# Nanobody design against ribosome-binding factor A

Target, bacterial ribosome-binding factor A: MARIRIGRLESELTKIITRTISAKLRDKNLAFITIRNLELSNDMSYAKIFYTFIGKMNKKNVQTALEKSSGVFKSEIAKAKFMRKIPNLIFQFDDISEKTRSLDDIFEKIHAEQDKNENT

Starting nanobody, numbered sequentially along the chain: QVQLQESGGGLVQAGGSLRLSCAASGRGFSVITMGWFRQAPGKEREFVAAVNFIMNYPYNADSVKGRFTISRDNAKNTVSLQMNSLKPEDTAVYYCAATVQYPGSPTNSNYWGQGTQVTVSS

Co-folded model of the target and the binder:
Amino acid sequence: MARIRIGRLESELTKIITRTISAKLRDKNLAFITIRNLELSNDMSYAKIFYTFIGKMNKKNVQTALEKSSGVFKSEIAKAKFMRKIPNLIFQFDDISEKTRSLDDIFEKIHAEQDKNENT
Amino acid sequence: QVQLQESGGGLVQAGGSLRLSCAASGRGFSVITMGWFRQAPGKEREFVAAVNFIMNYPYNADSVKGRFTISRDNAKNTVSLQMNSLKPEDTAVYYCAATVQYPGSPTNSNYWGQGTQVTVSS
């Protein structure tokens, strides 16, 4: 039961963060950002926000832009009034694709056997 | 799902102009951002310009400010890139990119086009 409630809060937080980026922030570093996952702590004191972006944007500039925007994010969360306590926001670039790159390389090699006919 | 189709690429002399277009097709999504990246041979794909559809707000890379103008076309889910005062260093494959939102999803999804070649001769 507590796990289900946390999952609902995580979904609502993700919506607010995503919309705030899309509708409130005018930083080109955030133009193509996507929130991959959000993990809210059990005591709701912090949220880890995993993000990615397309293109070769500067990872440091993106991270800085997100961190500088924390006040805007927290203000939007407070306005939604679904949490009494606003969590601290911790932004982490989702480098899981880099950590699983060798697995992806293996899958690409397997799919290369289909190079004659695979895309229509 | 979302498909992005670029058009308008080609060969042009330095100092000339081209207009690129990109249309997003498919059902059941709202466009959040559309824009352009480019990739010259042997280089990384780099940001050129984008427009946020929610705020109607354009972004430009510093290297193209004053020369390129991105805009939404009057048809939904379409952007155009007017490229003026073209230089040989603008030669690249130009890729359309879009960020979209599906109803009910708490987050956005990103898509690439297949690219269109722009060649600027000396």
């Amino acid at each position: 039961m507590a796990r289900i409630r946390i999952g609902r809060l995580e979904s609502e937080l993700t919506k607010i963060i995503t919309r705030t980026i899309s509708a409130k922030l005018r930083d080109k570093n955030l133009a193509f950002i996507t929130i991959r996952n959000l993990e809210l702590s059990n005591d709701m004191s912090y949220a880890k926000i995993f993000y990615t972006f397309i293109g070769k944007m500067n990872k440091k500039n993106v991270q800085t832009a997100l961190e500088k925007s924390s006040g805007v994010f927290k203000s939007e969360i407070a306005k939604a009034k679904f949490m009494r306590k606003i969590p601290n926001l911790i932004f982490q670039f989702d480098d899981i694709s880099e950590k699983t790159r060798s697995l992806d390389d293996i899958f690409e090699k397997i799919h290369a056997e289909q190079d004659k006919n695979e895309n229509t | 799902q979302v498909q992005l189709q670029e058009s308008g690429g080609g060969l042009v002399q330095a100092g000339g102009s081209l207009r690129l277009s990109c249309a997003a097709s498919g059902r059941g999504f709202s466009v959040i951002t559309m824009g352009w990246f480019r990739q010259a041979p042997g280089k990384e794909r780099e940001f050129v310009a984008a427009v946020n559809f929610i705020m109607n707000y354009p972004y430009n890379a510093d290297s193209v400010k004053g020369r390129f103008t991105i805009s939404r076309d009057n048809a939904k889910n379409t952007v155009s890139l007017q490229m003026n005062s073209l230089k040989p260093e603008d030669t690249a494959v130009y890729y359309c990119a879009a960020t979209v939102q599906y109803p009910g999803s708490p987050t956005n999804s990103n898509y690439w086009g297949q690219g269109t070649q722009v060649t600027v001769s000396s």

All structures and binding changes here are computed predictions, and none has been confirmed by measurement.

## Round 1: M55I

Is M55I harmful or helpful to the complex?

Prediction: Harmful. In CDR2, Met55 lies against target Ala23, Lys24, Leu25 and Arg26. Isoleucine keeps only Ala23 and Arg26, probably because its shorter, branched side chain cannot follow this stretch. The starting design remains the current lead.

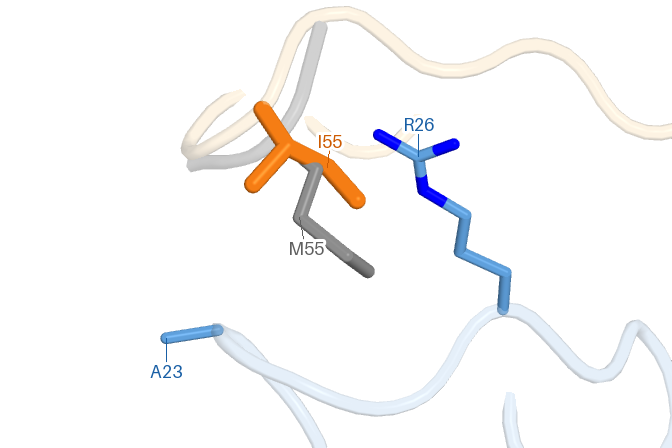
M55I beside target Ala23 and Arg26, with the old side chain gray, the new one orange and target residues blue. Only one of the repeated predictions is pictured each time, with dashes for its possible hydrogen bonds; the text follows the consensus of the predictions, so the two can differ.

## Round 2: Y57W/N110W

If built, would Y57W/N110W beat the current lead at binding?

Prediction: Probably not; they would be about even. In CDR2, Trp57 extends tyrosine's contact with target Arg26 to Ala23, Lys24 and Leu25, while binder Met55 loses touch with Lys24 and Arg26. In CDR3, Trp110 still meets target Ile54 but forfeits asparagine's hydrogen bonds to Thr34 and the Phe32 backbone. Gains and losses may cancel, and neither change is kept.

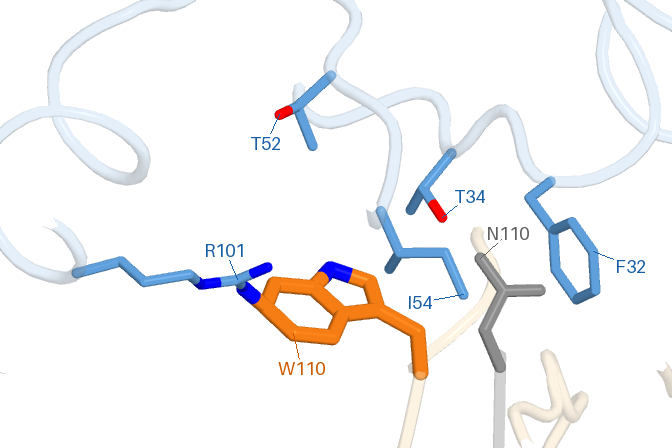
N110W with target Phe32, Thr34, Thr52, Ile54 and Arg101.

## Round 3: N52D/N108Y

If N52D/N108Y is introduced, does binding go down?

Prediction: Yes, sharply. Asn52 in CDR2 hydrogen-bonds to the backbone of target Ser22, whereas aspartate only grazes that residue. If the partner is the backbone carbonyl, a carboxylate has no hydrogen to offer it. Position 108 in CDR3 barely reaches the target as either residue. The lost bond is a plausible cause, though the changes are not separated.

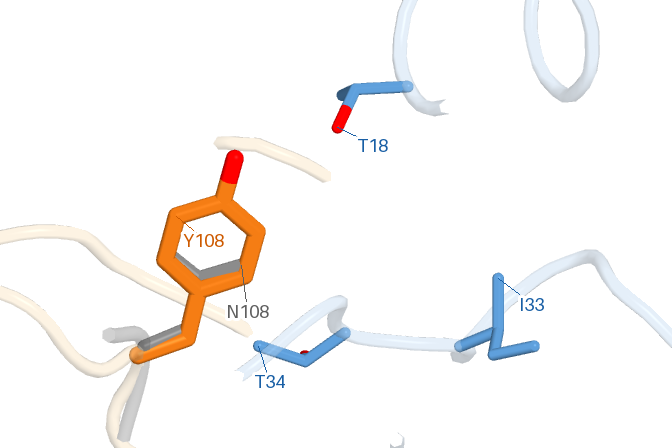
N108Y near target Thr18, Ile33 and Thr34.

## Round 4: A50V/T107M

What is the call on A50V/T107M: keep, cut or indifferent?

Prediction: Cut; binding is far worse. In the current lead, Ala50 of CDR2 rests against target Phe32, and Thr107 of CDR3 contacts target Ile35 and hydrogen-bonds to its backbone. The variant cannot be placed reliably, so its contacts are unknown. Valine might crowd Phe32, and methionine lacks threonine's hydroxyl; either could matter.

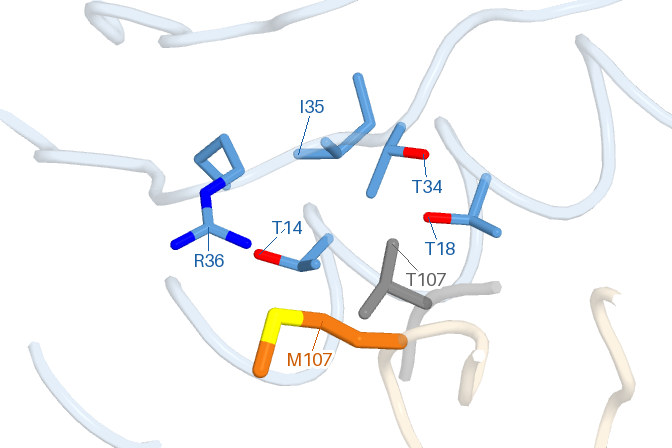
T107M with target Thr14, Thr18, Thr34, Ile35 and Arg36.

## Round 5: P106I

Would P106I be worth keeping for binding purposes?

Prediction: Not especially; binding barely changes. Pro106 in CDR3 sits against Thr14 and Lys15 of a target helix, and its backbone hydrogen-bonds to Thr18. Isoleucine preserves all this and also reaches Ser11. Extra hydrocarbon apparently earns little on this polar surface, and the current lead stands.

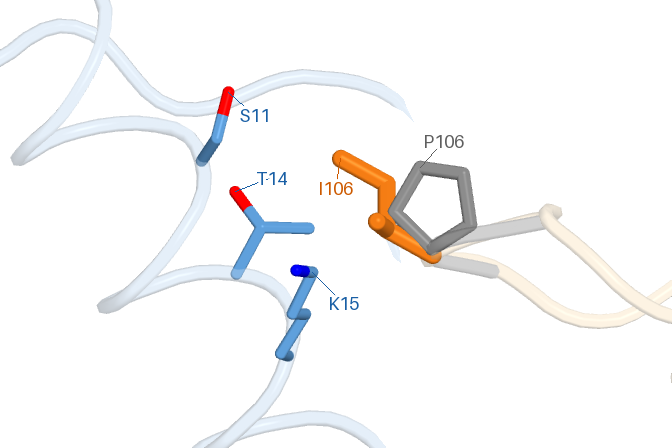
P106I against target Ser11, Thr14 and Lys15.

## Round 6: M55Q

Does M55Q help or harm the complex?

Prediction: It helps. Where methionine only packed against the target, glutamine hydrogen-bonds to Arg26 and the backbones of Ser22 and Leu25, while still touching Ala23. Binder Ile32 loses its contact with target Ser22.

Glutamine has roughly methionine's reach but ends in an amide that both donates and accepts hydrogen bonds. That likely suits the exposed backbone where the target helix ends, and isoleucine offers neither the reach nor the polarity. This variant becomes the current lead.

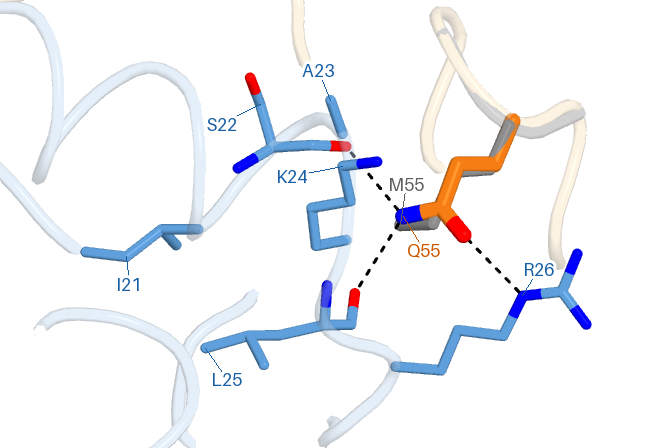
M55Q beside the target stretch from Ile21 to Arg26.

## Round 7: P106G/N110T

Would a P106G/N110T variant bind better than the current lead?

Prediction: Probably not; they would be level. Gly106 gives up packing on target Thr14 and Lys15 but retains the backbone hydrogen bond to Thr18, which needs no side chain. Thr110 keeps the bond to target Thr34 and the contact with Ile54, losing the bond to Phe32. Binder Asn108 also loses the bond to Thr34 that it makes in the current lead. These losses seem tolerable, but the pair is not adopted.

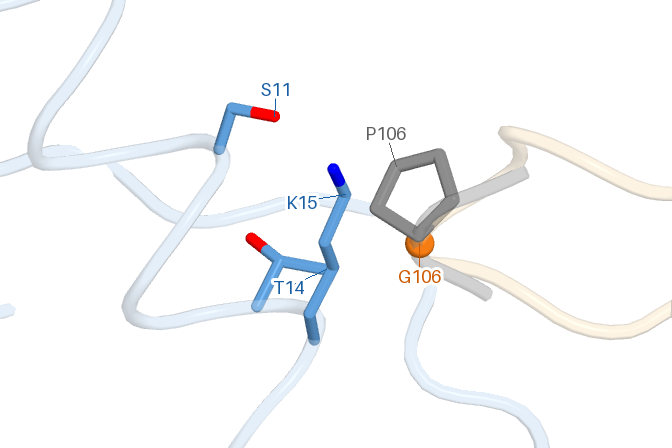
P106G beside target Ser11, Thr14 and Lys15.

## Round 8: N108I/N110Y

Does binding go down with N108I/N110Y?

Prediction: Yes, it drops. Both CDR3 asparagines hydrogen-bond to target Thr34, and Asn110 also bonds to the Phe32 backbone. Their replacements only pack, Ile108 on target Thr18 and Tyr110 on Ile54. Binder Thr99 gains contact with target Phe32. Since tryptophan at 110 is tolerated in round 2, the cost may come from position 108 or from leaving Thr34 without either partner.

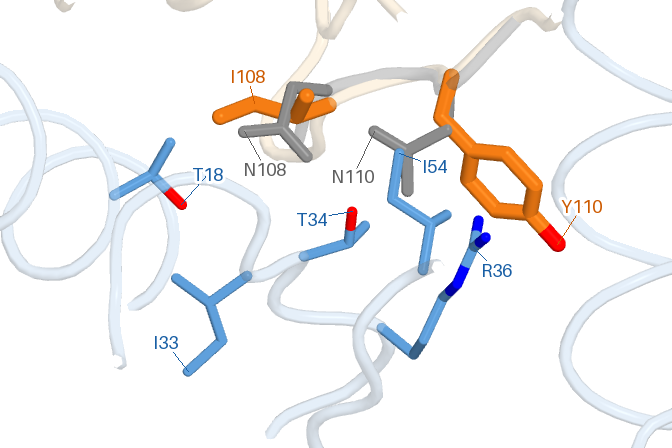
N108I/N110Y with target Thr18, Ile33, Thr34, Arg36 and Ile54.

## Round 9: Y57I/Q101R

Keep, cut or indifferent: where does Y57I/Q101R fall?

Prediction: Keep; binding improves, and this becomes the current lead. Ile57 maintains tyrosine's contact with target Arg26 using less bulk. In CDR3, Gln101 hardly touches target Thr18, whereas the longer arginine hydrogen-bonds to Ser22 and packs against Arg19, despite their like charges.

The framework also gains backbone hydrogen bonds, from binder Arg45 to target Lys56 and from binder Asn60 to target Lys28. Binder Tyr59 loses contact with target Ala31, and binder Asn108 its bond to Thr34. With so much moving, neither change can take the credit alone.

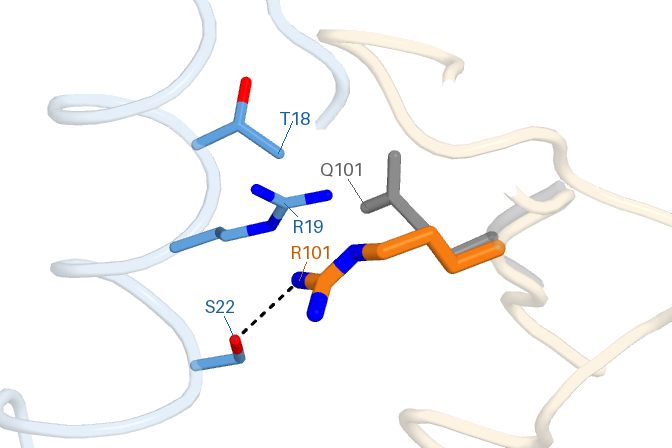
Q101R near target Thr18, Arg19 and Ser22.

## Round 10: T33N

If T33N were adopted, would binding benefit?

Prediction: Not especially; it stays about the same. Thr33 in CDR1 hydrogen-bonds to the backbone of target Ala31 and packs against Ala31 and Phe32. Asparagine, also small and polar, does the same job. The current lead keeps threonine.

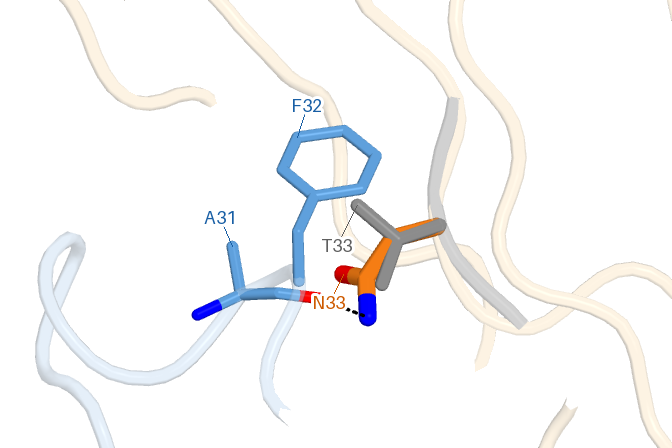
T33N beside target Ala31 and Phe32.

## Round 11: A97T/N110D

Is A97T/N110D helpful or harmful to the complex?

Prediction: Harmful. Thr97 in CDR3 meets target Phe32 as alanine does, and Asp110 keeps asparagine's bond to Thr34 and contact with Ile54. Framework Trp112 loses contact with target Gly55. These small differences do not explain the decline. Added bulk against Phe32 or a charge beside hydrophobic Ile54 could be responsible.

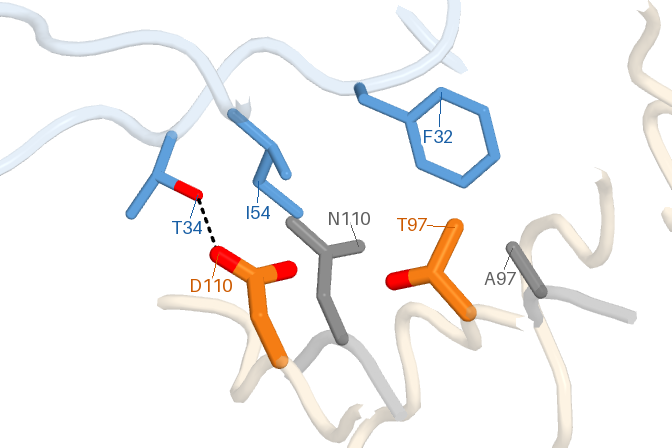
A97T/N110D with target Phe32, Thr34 and Ile54.

## Round 12: R101S/N110V

Assuming R101S/N110V were built, would it outbind the current lead?

Prediction: Probably not; they would be even. Ser101 makes no lasting target contact, losing both arginine's bond to Ser22 and its like-charge encounter with Arg19. Val110 touches target Ile54 but cannot bond to Thr34, and binder Trp112 again loses target Gly55. Binder Arg101 thus looks dispensable in this combination, perhaps because repulsion offsets its contacts. The current lead is unchanged.

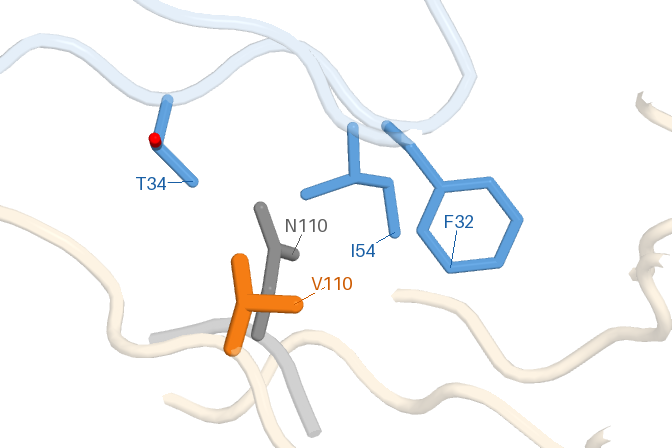
N110V with target Phe32, Thr34 and Ile54.

## Round 13: G35P

If G35P is introduced, does binding weaken?

Prediction: Yes, greatly. Gly35 of CDR1 scarcely touches target Phe32. Proline packs against it, but the whole pose shifts. Binder Thr33 loses its bond and packing with target Ala31, and binder Arg45 loses its backbone bond to target Lys56. A new salt bridge from binder Glu44 to that lysine does not compensate. Proline's rigid ring probably distorts the strand or crowds Phe32.

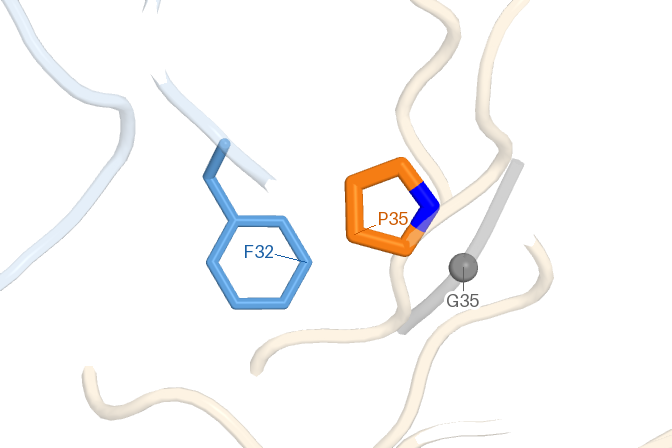
G35P beside target Phe32.

## Round 14: N52H/S105R

What is the call on N52H/S105R: keep, cut or indifferent?

Prediction: Cut; binding is much worse, and no dependable pose emerges. The bulkier histidine may not reproduce Asn52's bond to the target Ser22 backbone. In CDR3, Ser105 only brushes target Arg19, so arginine there might bring repulsion. Both replacements of Asn52 accompany large losses, although neither is tested alone.

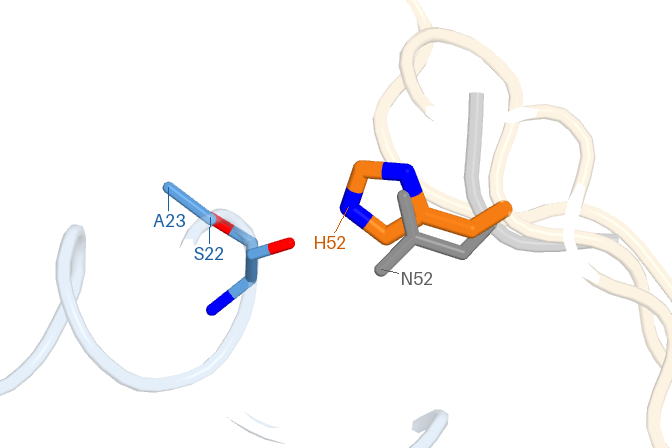
N52H, laid onto the current lead's pose, near target Ser22 and Ala23.

## Round 15: M34L/P106D

Would M34L/P106D be worth keeping for binding?

Prediction: Yes, binding improves, and the pair is adopted. Position 34 in CDR1 barely meets target Phe32 as either residue. Asp106 retains proline's packing on target Thr14 and Lys15 and the backbone bond to Thr18, and now touches and hydrogen-bonds to Ser11.

A carboxylate may suit this polar, positively charged patch in a way isoleucine and glycine cannot. An indirect contribution from leucine remains possible.

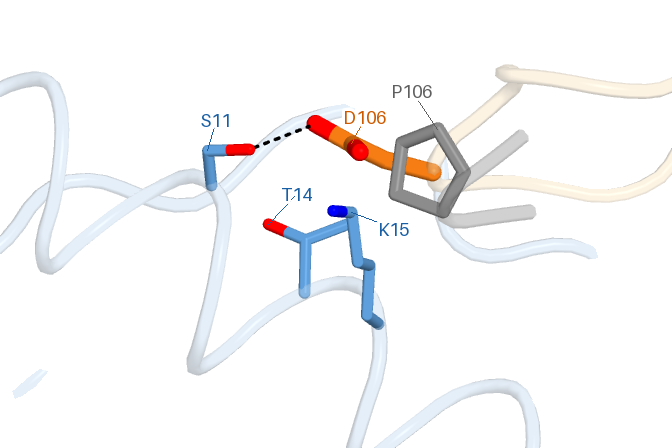
P106D against target Ser11, Thr14 and Lys15.

## What this target wants from a binder

The best design carries M34L/M55Q/Y57I/Q101R/P106D. It has a confidently modelled interface and is predicted to bind far better than the start.

Final sequence: QVQLQESGGGLVQAGGSLRLSCAASGRGFSVITLGWFRQAPGKEREFVAAVNFIQNIPYNADSVKGRFTISRDNAKNTVSLQMNSLKPEDTAVYYCAATVRYPGSDTNSNYWGQGTQVTVSS

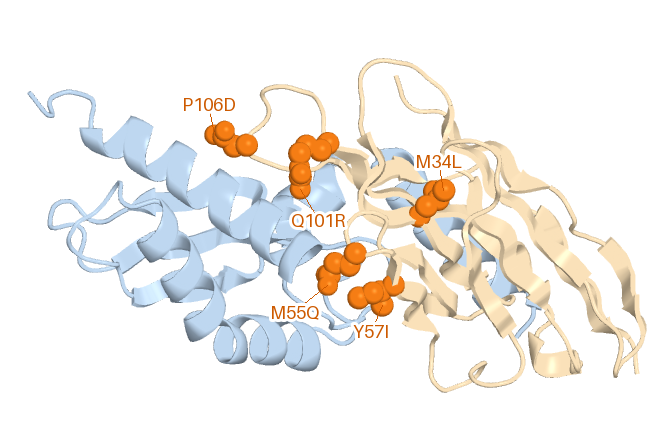
The final complex, with the target pale blue, the binder pale orange and side chains that differ from the start as orange spheres.

The predictions favor a close fit around target Phe32, with small binder residues Gly35, Ala50 and Ala97 alongside aromatic Phe37 and Phe47. Nearby, binder Trp112 covers target Ile54 and Gly55, and binder Asp62 forms a salt bridge with target Lys28.

They also favor hydrogen bonds to exposed target backbone, from binder Gln55, Asn52, and threonine or asparagine at 33. Gln55 is the only gain isolated by a single change. Asp106 with Leu34, and Ile57 with Arg101, are favored as pairs, though that arginine appears replaceable. Binder position 110 tolerates several uncharged side chains, provided the rest of the design suits them.

The predictions argue against proline at binder position 35 and isoleucine at 55. On the weaker evidence of paired changes, they also discourage replacing Asn52, enlarging Ala50 or Ala97, and putting bulky side chains at 107 or 108.